Researcher: Which part of the target does this binder cover? The target is a type I restriction enzyme endonuclease domain-containing protein from Gammaproteobacteria, possibly one domain of it, and the binder is a nanobody.
Target sequence: MSEEEFAFYQALSENESAVRELGHPVLKALALELTDKLRKSATINWQNRQSARARMLAMVKVLLAKHRYPPDKALEATEKVIAQAELLADAWAFEHP
Starting binder sequence: QVQLQESGGGLVQPGGSLRLSCAASGSISSINIMGWYRQPPGKQREWVATIARDGYTFYADSVKGRFAISRDNAKNTVYLQMNDLKPEDTAVYYCNAKNKDTESWGQGTQVTVSS

Predicted structure:
Amino acid sequence: MSEEEFAFYQALSENESAVRELGHPVLKALALELTDKLRKSATINWQNRQSARARMLAMVKVLLAKHRYPPDKALEATEKVIAQAELLADAWAFEHP
Amino acid sequence: QVQLQESGGGLVQPGGSLRLSCAASGSISSINIMGWYRQPPGKQREWVATIARDGYTFYADSVKGRFAISRDNAKNTVYLQMNDLKPEDTAVYYCNAKNKDTESWGQGTQVTVSS
Repeated sequence: MSEEEFAFYQALSENESAVRELGHPVLKALALELTDKLRKSATINWQNRQSARARMLAMVKVLLAKHRYPPDKALEATEKVIAQAELLADAWAFEHP
Repeated sequence: QVQLQESGGGLVQPGGSLRLSCAASGSISSINIMGWYRQPPGKQREWVATIARDGYTFYADSVKGRFAISRDNAKNTVYLQMNDLKPEDTAVYYCNAKNKDTESWGQGTQVTVSS
């Protein structure tokens, strides 16, 4: 897996209950999907952080629910995933504006 | 409070093998994951491999199929078996451990792959 995909996996797996309930393969698949979807969402609207961040946050919530991420941990995980996406912003900016 | 000590680095020819060890001590009961990163000369540090507490493993694409990470819980030691080594594997290899809120690094061990 890529280092970016692994970083999203780490954010998702910080909640031990998610690892116990979903297992590593499900969390890995979610990390792969998050990486793909967030990268595509961030390319054009990254400089408009307010609206872009809100859209990314909504997308993360939908993807977590799709994979049945524990609802009581979903808000915390969403915040960590968004924080991770913000750290990757410079790398994604160099791919295509 | 986790201390990490790497060993096993050295000089090896292309196609050769090395096994790195990382011994953990201190407040080790809280460690969730351990892994290896490497820093090639003049480049940024990059992720190599990770092992979860229950033994599940993750590999970077560049090393998958050539490297194997393993863990000896009785010795609190993580190993990186590196096979079919290539010149691009030359780097300082760092052990890493993460728990809830902390991340610990070793001082690194040099691996040099040269004919």

Modeller: It covers a mostly helical surface, plus the very start of the target's chain. Target residues Met1, Phe6 and Tyr9 offer greasy and aromatic surface, His24 and Pro25 form a second patch, and Glu3, Glu14 and Glu16 add negative charge. Binder numbering simply counts along the chain shown. In the second binding loop (CDR2), Phe58 lies against Met1, Phe6 and Tyr9, Asp54 hydrogen-bonds to His24, and Arg53 forms a salt bridge with Glu16. Framework residue Trp47 covers Met1, Glu3 and Phe6. All of this is computed, not measured: both the structures and the effect of each change are inferred from a structure prediction model's own judgement of the interface.

Researcher: Start with Tyr56→Val in CDR2. Tyr56 rests against the target's His24 and Pro25. Does the change leave the binder's affinity intact?

Modeller: No, predicted affinity drops by a large margin, so the starting sequence remains the working design. The model finds no reliable placement for Val56. A likely reason is that valine is small and has no aromatic ring with which to cover the histidine and proline.

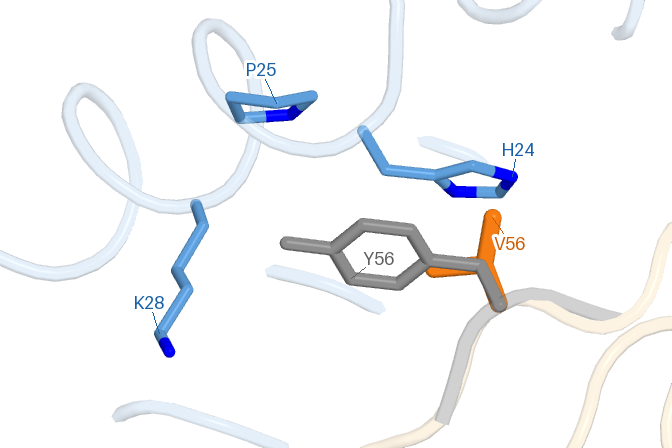
Close-up of Tyr56→Val near target residues His24, Pro25 and Lys28, with the old side chain in gray, the new one in orange and the target in blue. Throughout, dashed lines are the polar contacts of just the one model drawn; the description keeps to bonds found in a majority of the models.

Researcher: Next is Ala52→His, also in CDR2. Ala52 only just reaches the target's His24. Does this change hurt binding?

Modeller: No, it is predicted to help, and His52 is carried forward into the working design. The new side chain lies against His24, and the binder's Asn32, in the first binding loop (CDR1), now meets Glu16. The larger, aromatic histidine probably fills space that alanine leaves empty.

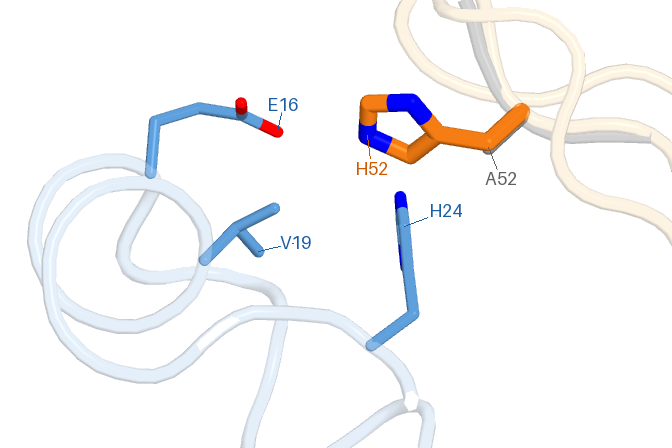
Close-up of Ala52→His with target residues Glu16, Val19 and His24.

Researcher: With His52 in place, consider Tyr56→Arg. The tyrosine still sits on His24 and Pro25. Is binding preserved, improved or reduced?

Modeller: Reduced, and heavily, according to the prediction; Tyr56 stays. Arg56 has no dependable modelled position. Arginine is long enough to reach out, but it brings a positive charge and no aromatic ring, which probably suits a histidine and a proline poorly, with Lys28 nearby.

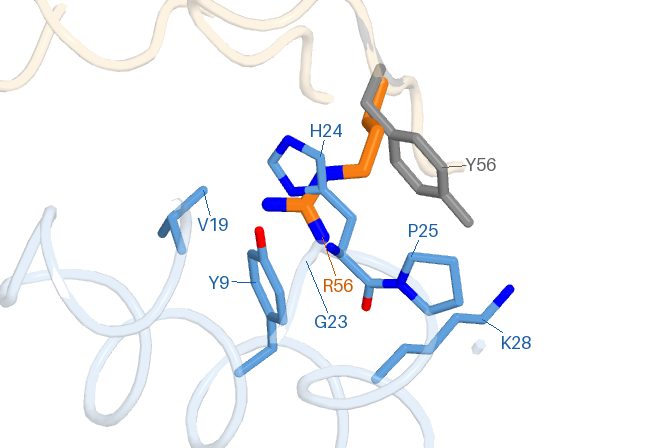
Close-up of Tyr56→Arg with the target's His24, Pro25 and Lys28 among the residues drawn.

Researcher: Now Phe58→Leu, again in CDR2. Phe58 covers the target's Met1, Phe6 and Tyr9. Would this variant bind better or worse than the working design?

Modeller: Worse, by prediction, so Phe58 is kept. Leu58 still touches the same three residues. Asn32 even gains a hydrogen bond to Glu16, and His52 gains both a hydrogen bond and packing with Tyr9, while Tyr56 loses its contact with Pro25. The extra polar contacts evidently don't compensate, perhaps because leucine has no aromatic ring to set against Phe6 and Tyr9.

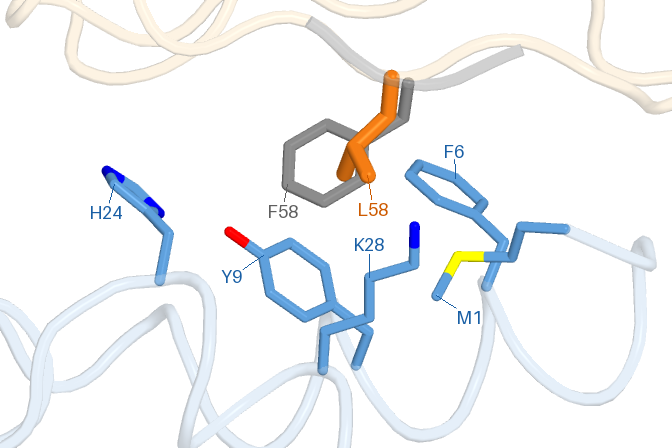
Close-up of Phe58→Leu with target residues Met1, Phe6, Tyr9, His24 and Lys28.

Researcher: Moving to CDR1, take Ile33→Ser. Ile33 leans on the target's Gln10. Does the change damage binding?

Modeller: It doesn't; predicted binding is stable, and with no gain to carry forward, the working design keeps Ile33. Ser33 has no lasting contact with the target. That suggests the isoleucine's touch on Gln10 contributes little by itself.

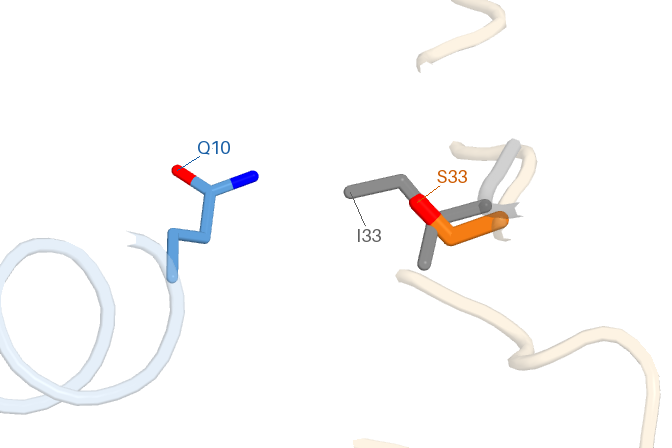
Close-up of Ile33→Ser with target residue Gln10.

Researcher: Back in CDR2, Asp54→Glu keeps the negative charge but lengthens the side chain. Asp54 packs against His24 and hydrogen-bonds to it. Is affinity intact afterwards?

Modeller: No, the model expects a large drop, and Asp54 remains. Glu54 can't be placed with confidence. Since the charge is unchanged, the added length is the likely problem.

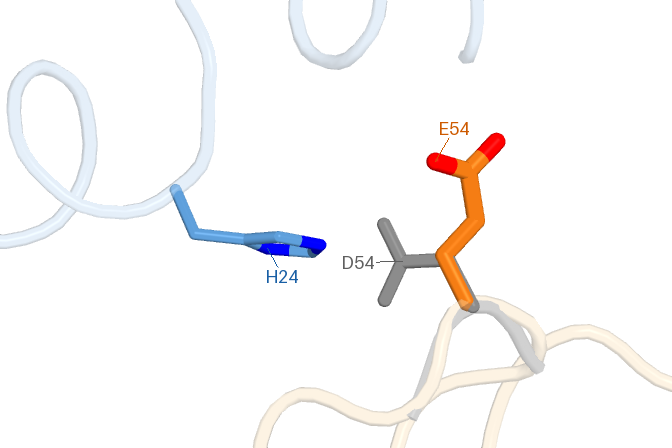
Close-up of Asp54→Glu with target residue His24.

Researcher: What about Asp54→Arg, which reverses the charge at that same contact with His24? Does it hurt binding?

Modeller: Yes, the predicted loss is again large, and the working design is unchanged. Arg54 has no trustworthy pose either. Arginine is both longer than aspartate and oppositely charged, so it probably can't replace the aspartate's interaction with His24.

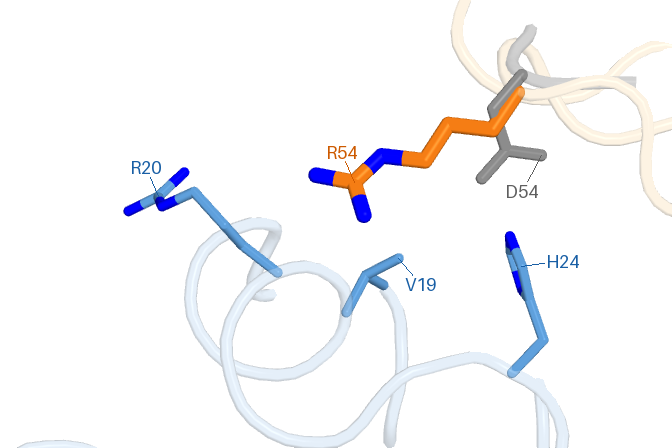
Close-up of Asp54→Arg with target residues Val19, Arg20 and His24.

Researcher: In CDR1, Asn32→Arg puts a positive charge near acidic residues. Asn32 currently touches Glu16. Is binding preserved, improved or reduced?

Modeller: Preserved, in the model's estimate, so Asn32 stays. Arg32 makes more contacts: it hydrogen-bonds to the backbone of Ser13 and lies against Glu14 and Glu16. The contacts alone don't explain why these additions bring no predicted benefit.

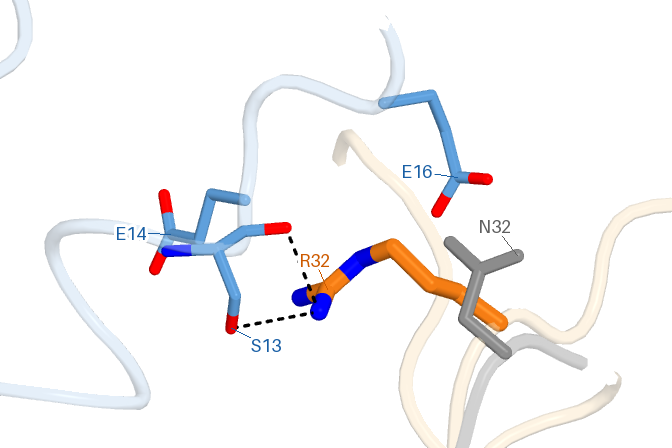
Close-up of Asn32→Arg with target residues Ser13, Glu14 and Glu16.

Researcher: Consider Tyr59→Arg, near the end of CDR2. Tyr59 meets Met1 through a hydrogen bond between the two backbones. Would the variant be better or worse than the working design?

Modeller: Neither; the prediction puts them about level, and Tyr59 is retained. Arg59 keeps the same backbone-to-backbone bond with Met1. As the side chain isn't part of that contact, swapping it probably matters little.

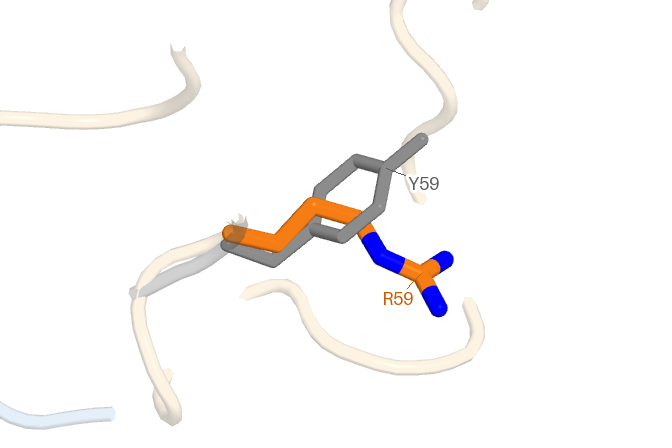
Close-up of Tyr59→Arg, where no target residue is close enough to be drawn.

Researcher: Now test the histidine brought in earlier, with His52→Val. His52 packs against the target's His24. Does the change damage binding?

Modeller: It does; predicted binding suffers, so His52 stays. Val52 still touches His24, and Phe58 picks up a contact with Lys28, but Asn32 no longer meets Glu16. Valine is smaller and lacks histidine's aromatic, polar ring, which may be why it covers this spot less well.

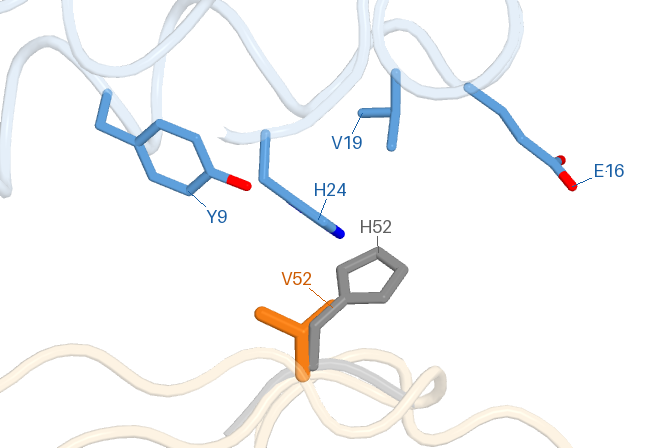
Close-up of His52→Val with target residues Tyr9, Glu16, Val19 and His24.

Researcher: Return to the residue on His24 and Pro25, this time with Tyr56→Lys. Does affinity remain intact?

Modeller: No, a large fall is predicted, and Tyr56 is kept. Lys56 has no confident placement. Like arginine, lysine offers a flexible, positively charged chain where the tyrosine offers a ring, and that is probably a poor exchange here.

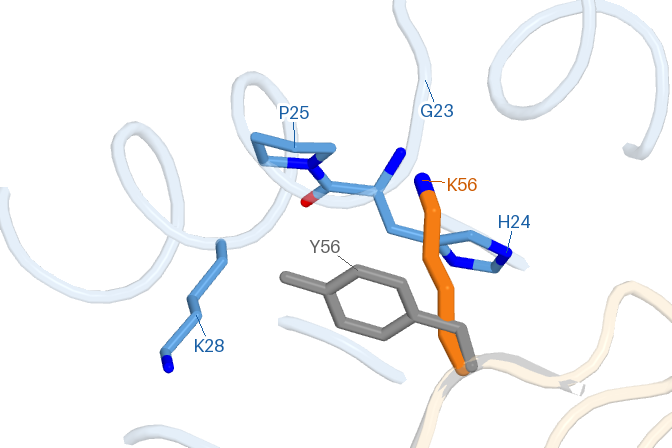
Close-up of Tyr56→Lys with target residues Gly23, His24, Pro25 and Lys28.

Researcher: Asn32→Thr is a milder change in CDR1, at the residue touching Glu16. Does it hurt binding?

Modeller: No, predicted binding is essentially unchanged, and the working design still carries Asn32. Thr32 touches Glu16 as well. Threonine is also small, polar and uncharged, so the similar result is unsurprising.

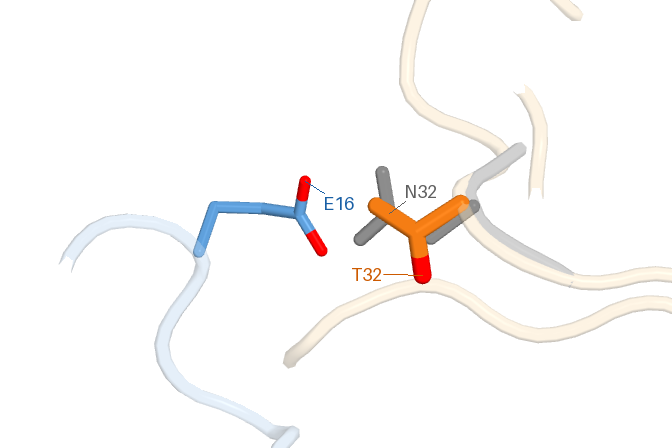
Close-up of Asn32→Thr with target residue Glu16.

Researcher: Ile33→Leu swaps one greasy side chain for another of the same size, against Gln10. Is binding preserved, improved or reduced?

Modeller: Improved, the model predicts, and Leu33 joins His52 in the working design. Leu33 still packs on Gln10. Trp47 gains a contact with Ser2, while Asn32 loses the one with Glu16. Leucine's different shape may let the neighbouring residues settle better, but the contacts don't settle the matter.

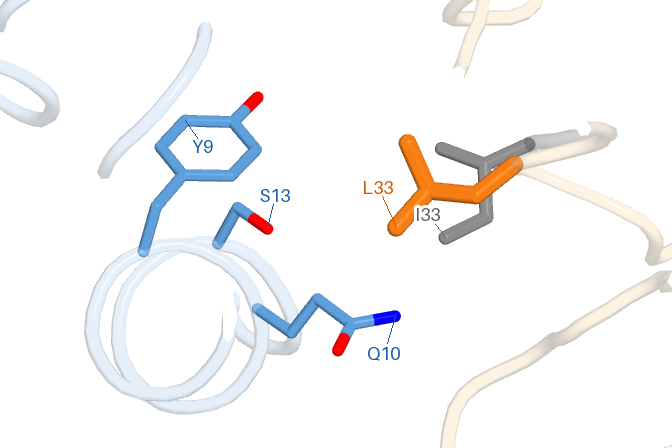
Close-up of Ile33→Leu with target residues Tyr9, Gln10 and Ser13.

Researcher: With Leu33 and His52 both present, try Tyr56→Leu. The tyrosine covers His24 and Pro25. Would this bind better or worse than the working design?

Modeller: Far worse, by prediction, so Tyr56 remains. Leu56 does have a modelled contact with His24 but loses Pro25. Leucine is greasy and fairly large, so the missing piece is probably the aromatic ring.

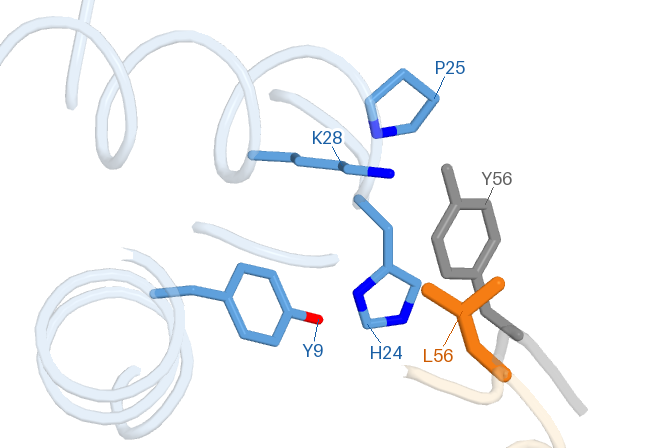
Close-up of Tyr56→Leu with target residues Tyr9, His24, Pro25 and Lys28.

Researcher: In the third binding loop (CDR3), consider Lys100→Leu. In the working design, Lys100 packs on Glu14 and forms a salt bridge with Glu76. Does the change damage binding?

Modeller: It does; binding is predicted to weaken, and Lys100 is kept. Leu100 only grazes Glu14, and the salt bridge is gone. An uncharged side chain can't pair with these acidic residues, which probably accounts for the loss.

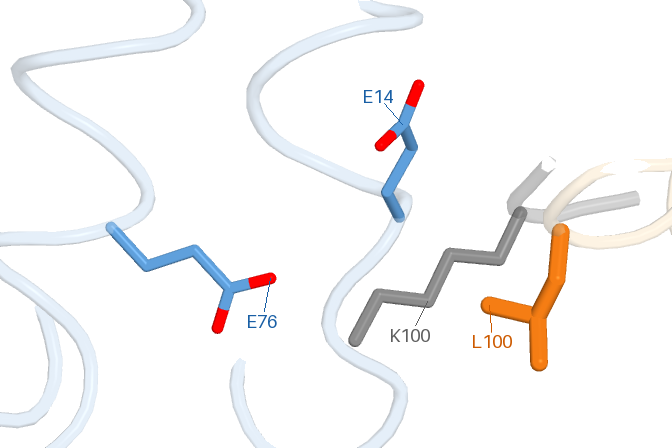
Close-up of Lys100→Leu with target residues Glu14 and Glu76.

Researcher: Finally for CDR2, Phe58→Asp places a negative charge where the phenylalanine covers Met1, Phe6 and Tyr9. Is affinity left intact?

Modeller: No, the predicted drop is large, and Phe58 stays. Asp58 forms a salt bridge with Lys28, and Tyr56 gains packing and a hydrogen bond with that same lysine, but Trp47 loses Ser2. The new polar contacts probably can't repay the greasy cover given up over Met1, Phe6 and Tyr9.

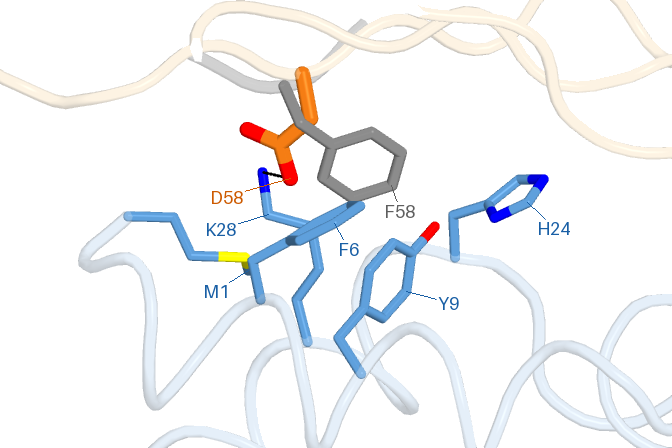
Close-up of Phe58→Asp with target residues Met1, Phe6, Tyr9, His24 and Lys28.

Researcher: Which design comes out on top overall?

Modeller: The one carrying Ala52→His and Ile33→Leu. It is predicted to be far better than the start, though confidence in its modelled interface is only moderate.
Final binder sequence: QVQLQESGGGLVQPGGSLRLSCAASGSISSINLMGWYRQPPGKQREWVATIHRDGYTFYADSVKGRFAISRDNAKNTVYLQMNDLKPEDTAVYYCNAKNKDTESWGQGTQVTVSS

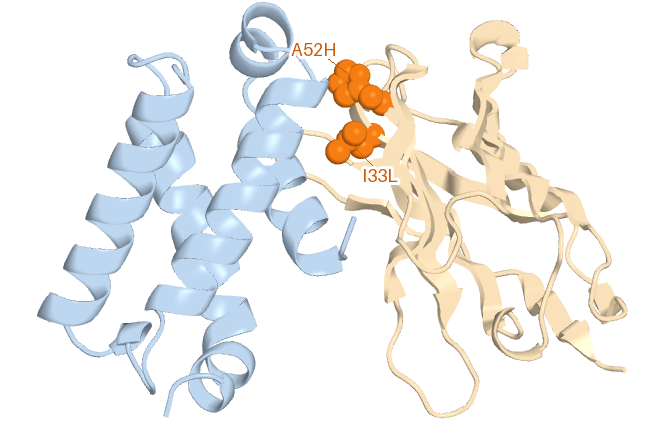
The whole final complex, with the target in pale blue, the binder in pale orange and the side chains that differ from the start shown as orange spheres.

Researcher: So what does this target want from a binder?

Modeller: The predictions favor an aromatic side chain at 56, over His24 and Pro25: valine, leucine, lysine and arginine all fare far worse than tyrosine. Position 58 needs a large aromatic over Met1, Phe6 and Tyr9; leucine costs something, and a negative charge costs much more. Position 54 wants the short, acidic aspartate facing His24, since neither a longer acid nor a positive charge will do.

At 52, histidine is expected to beat both alanine and valine. At 100, a positive charge suits Glu14 and Glu76, and leucine gives that up. Position 33 favors leucine, although serine matches isoleucine there, so the reason stays uncertain. Positions 32 and 59 tolerate the changes tried, which makes them reasonable places to adjust other properties.

The broader lesson is that new contacts don't guarantee a gain. Several variants pick up hydrogen bonds or a salt bridge and still do no better, so the predictions favor protecting the aromatic cover and Asp54 before adding polar contacts at the edges. Trp47 and Asp61, which also hold the start of the target's chain in the model, weren't varied, so their importance remains untested.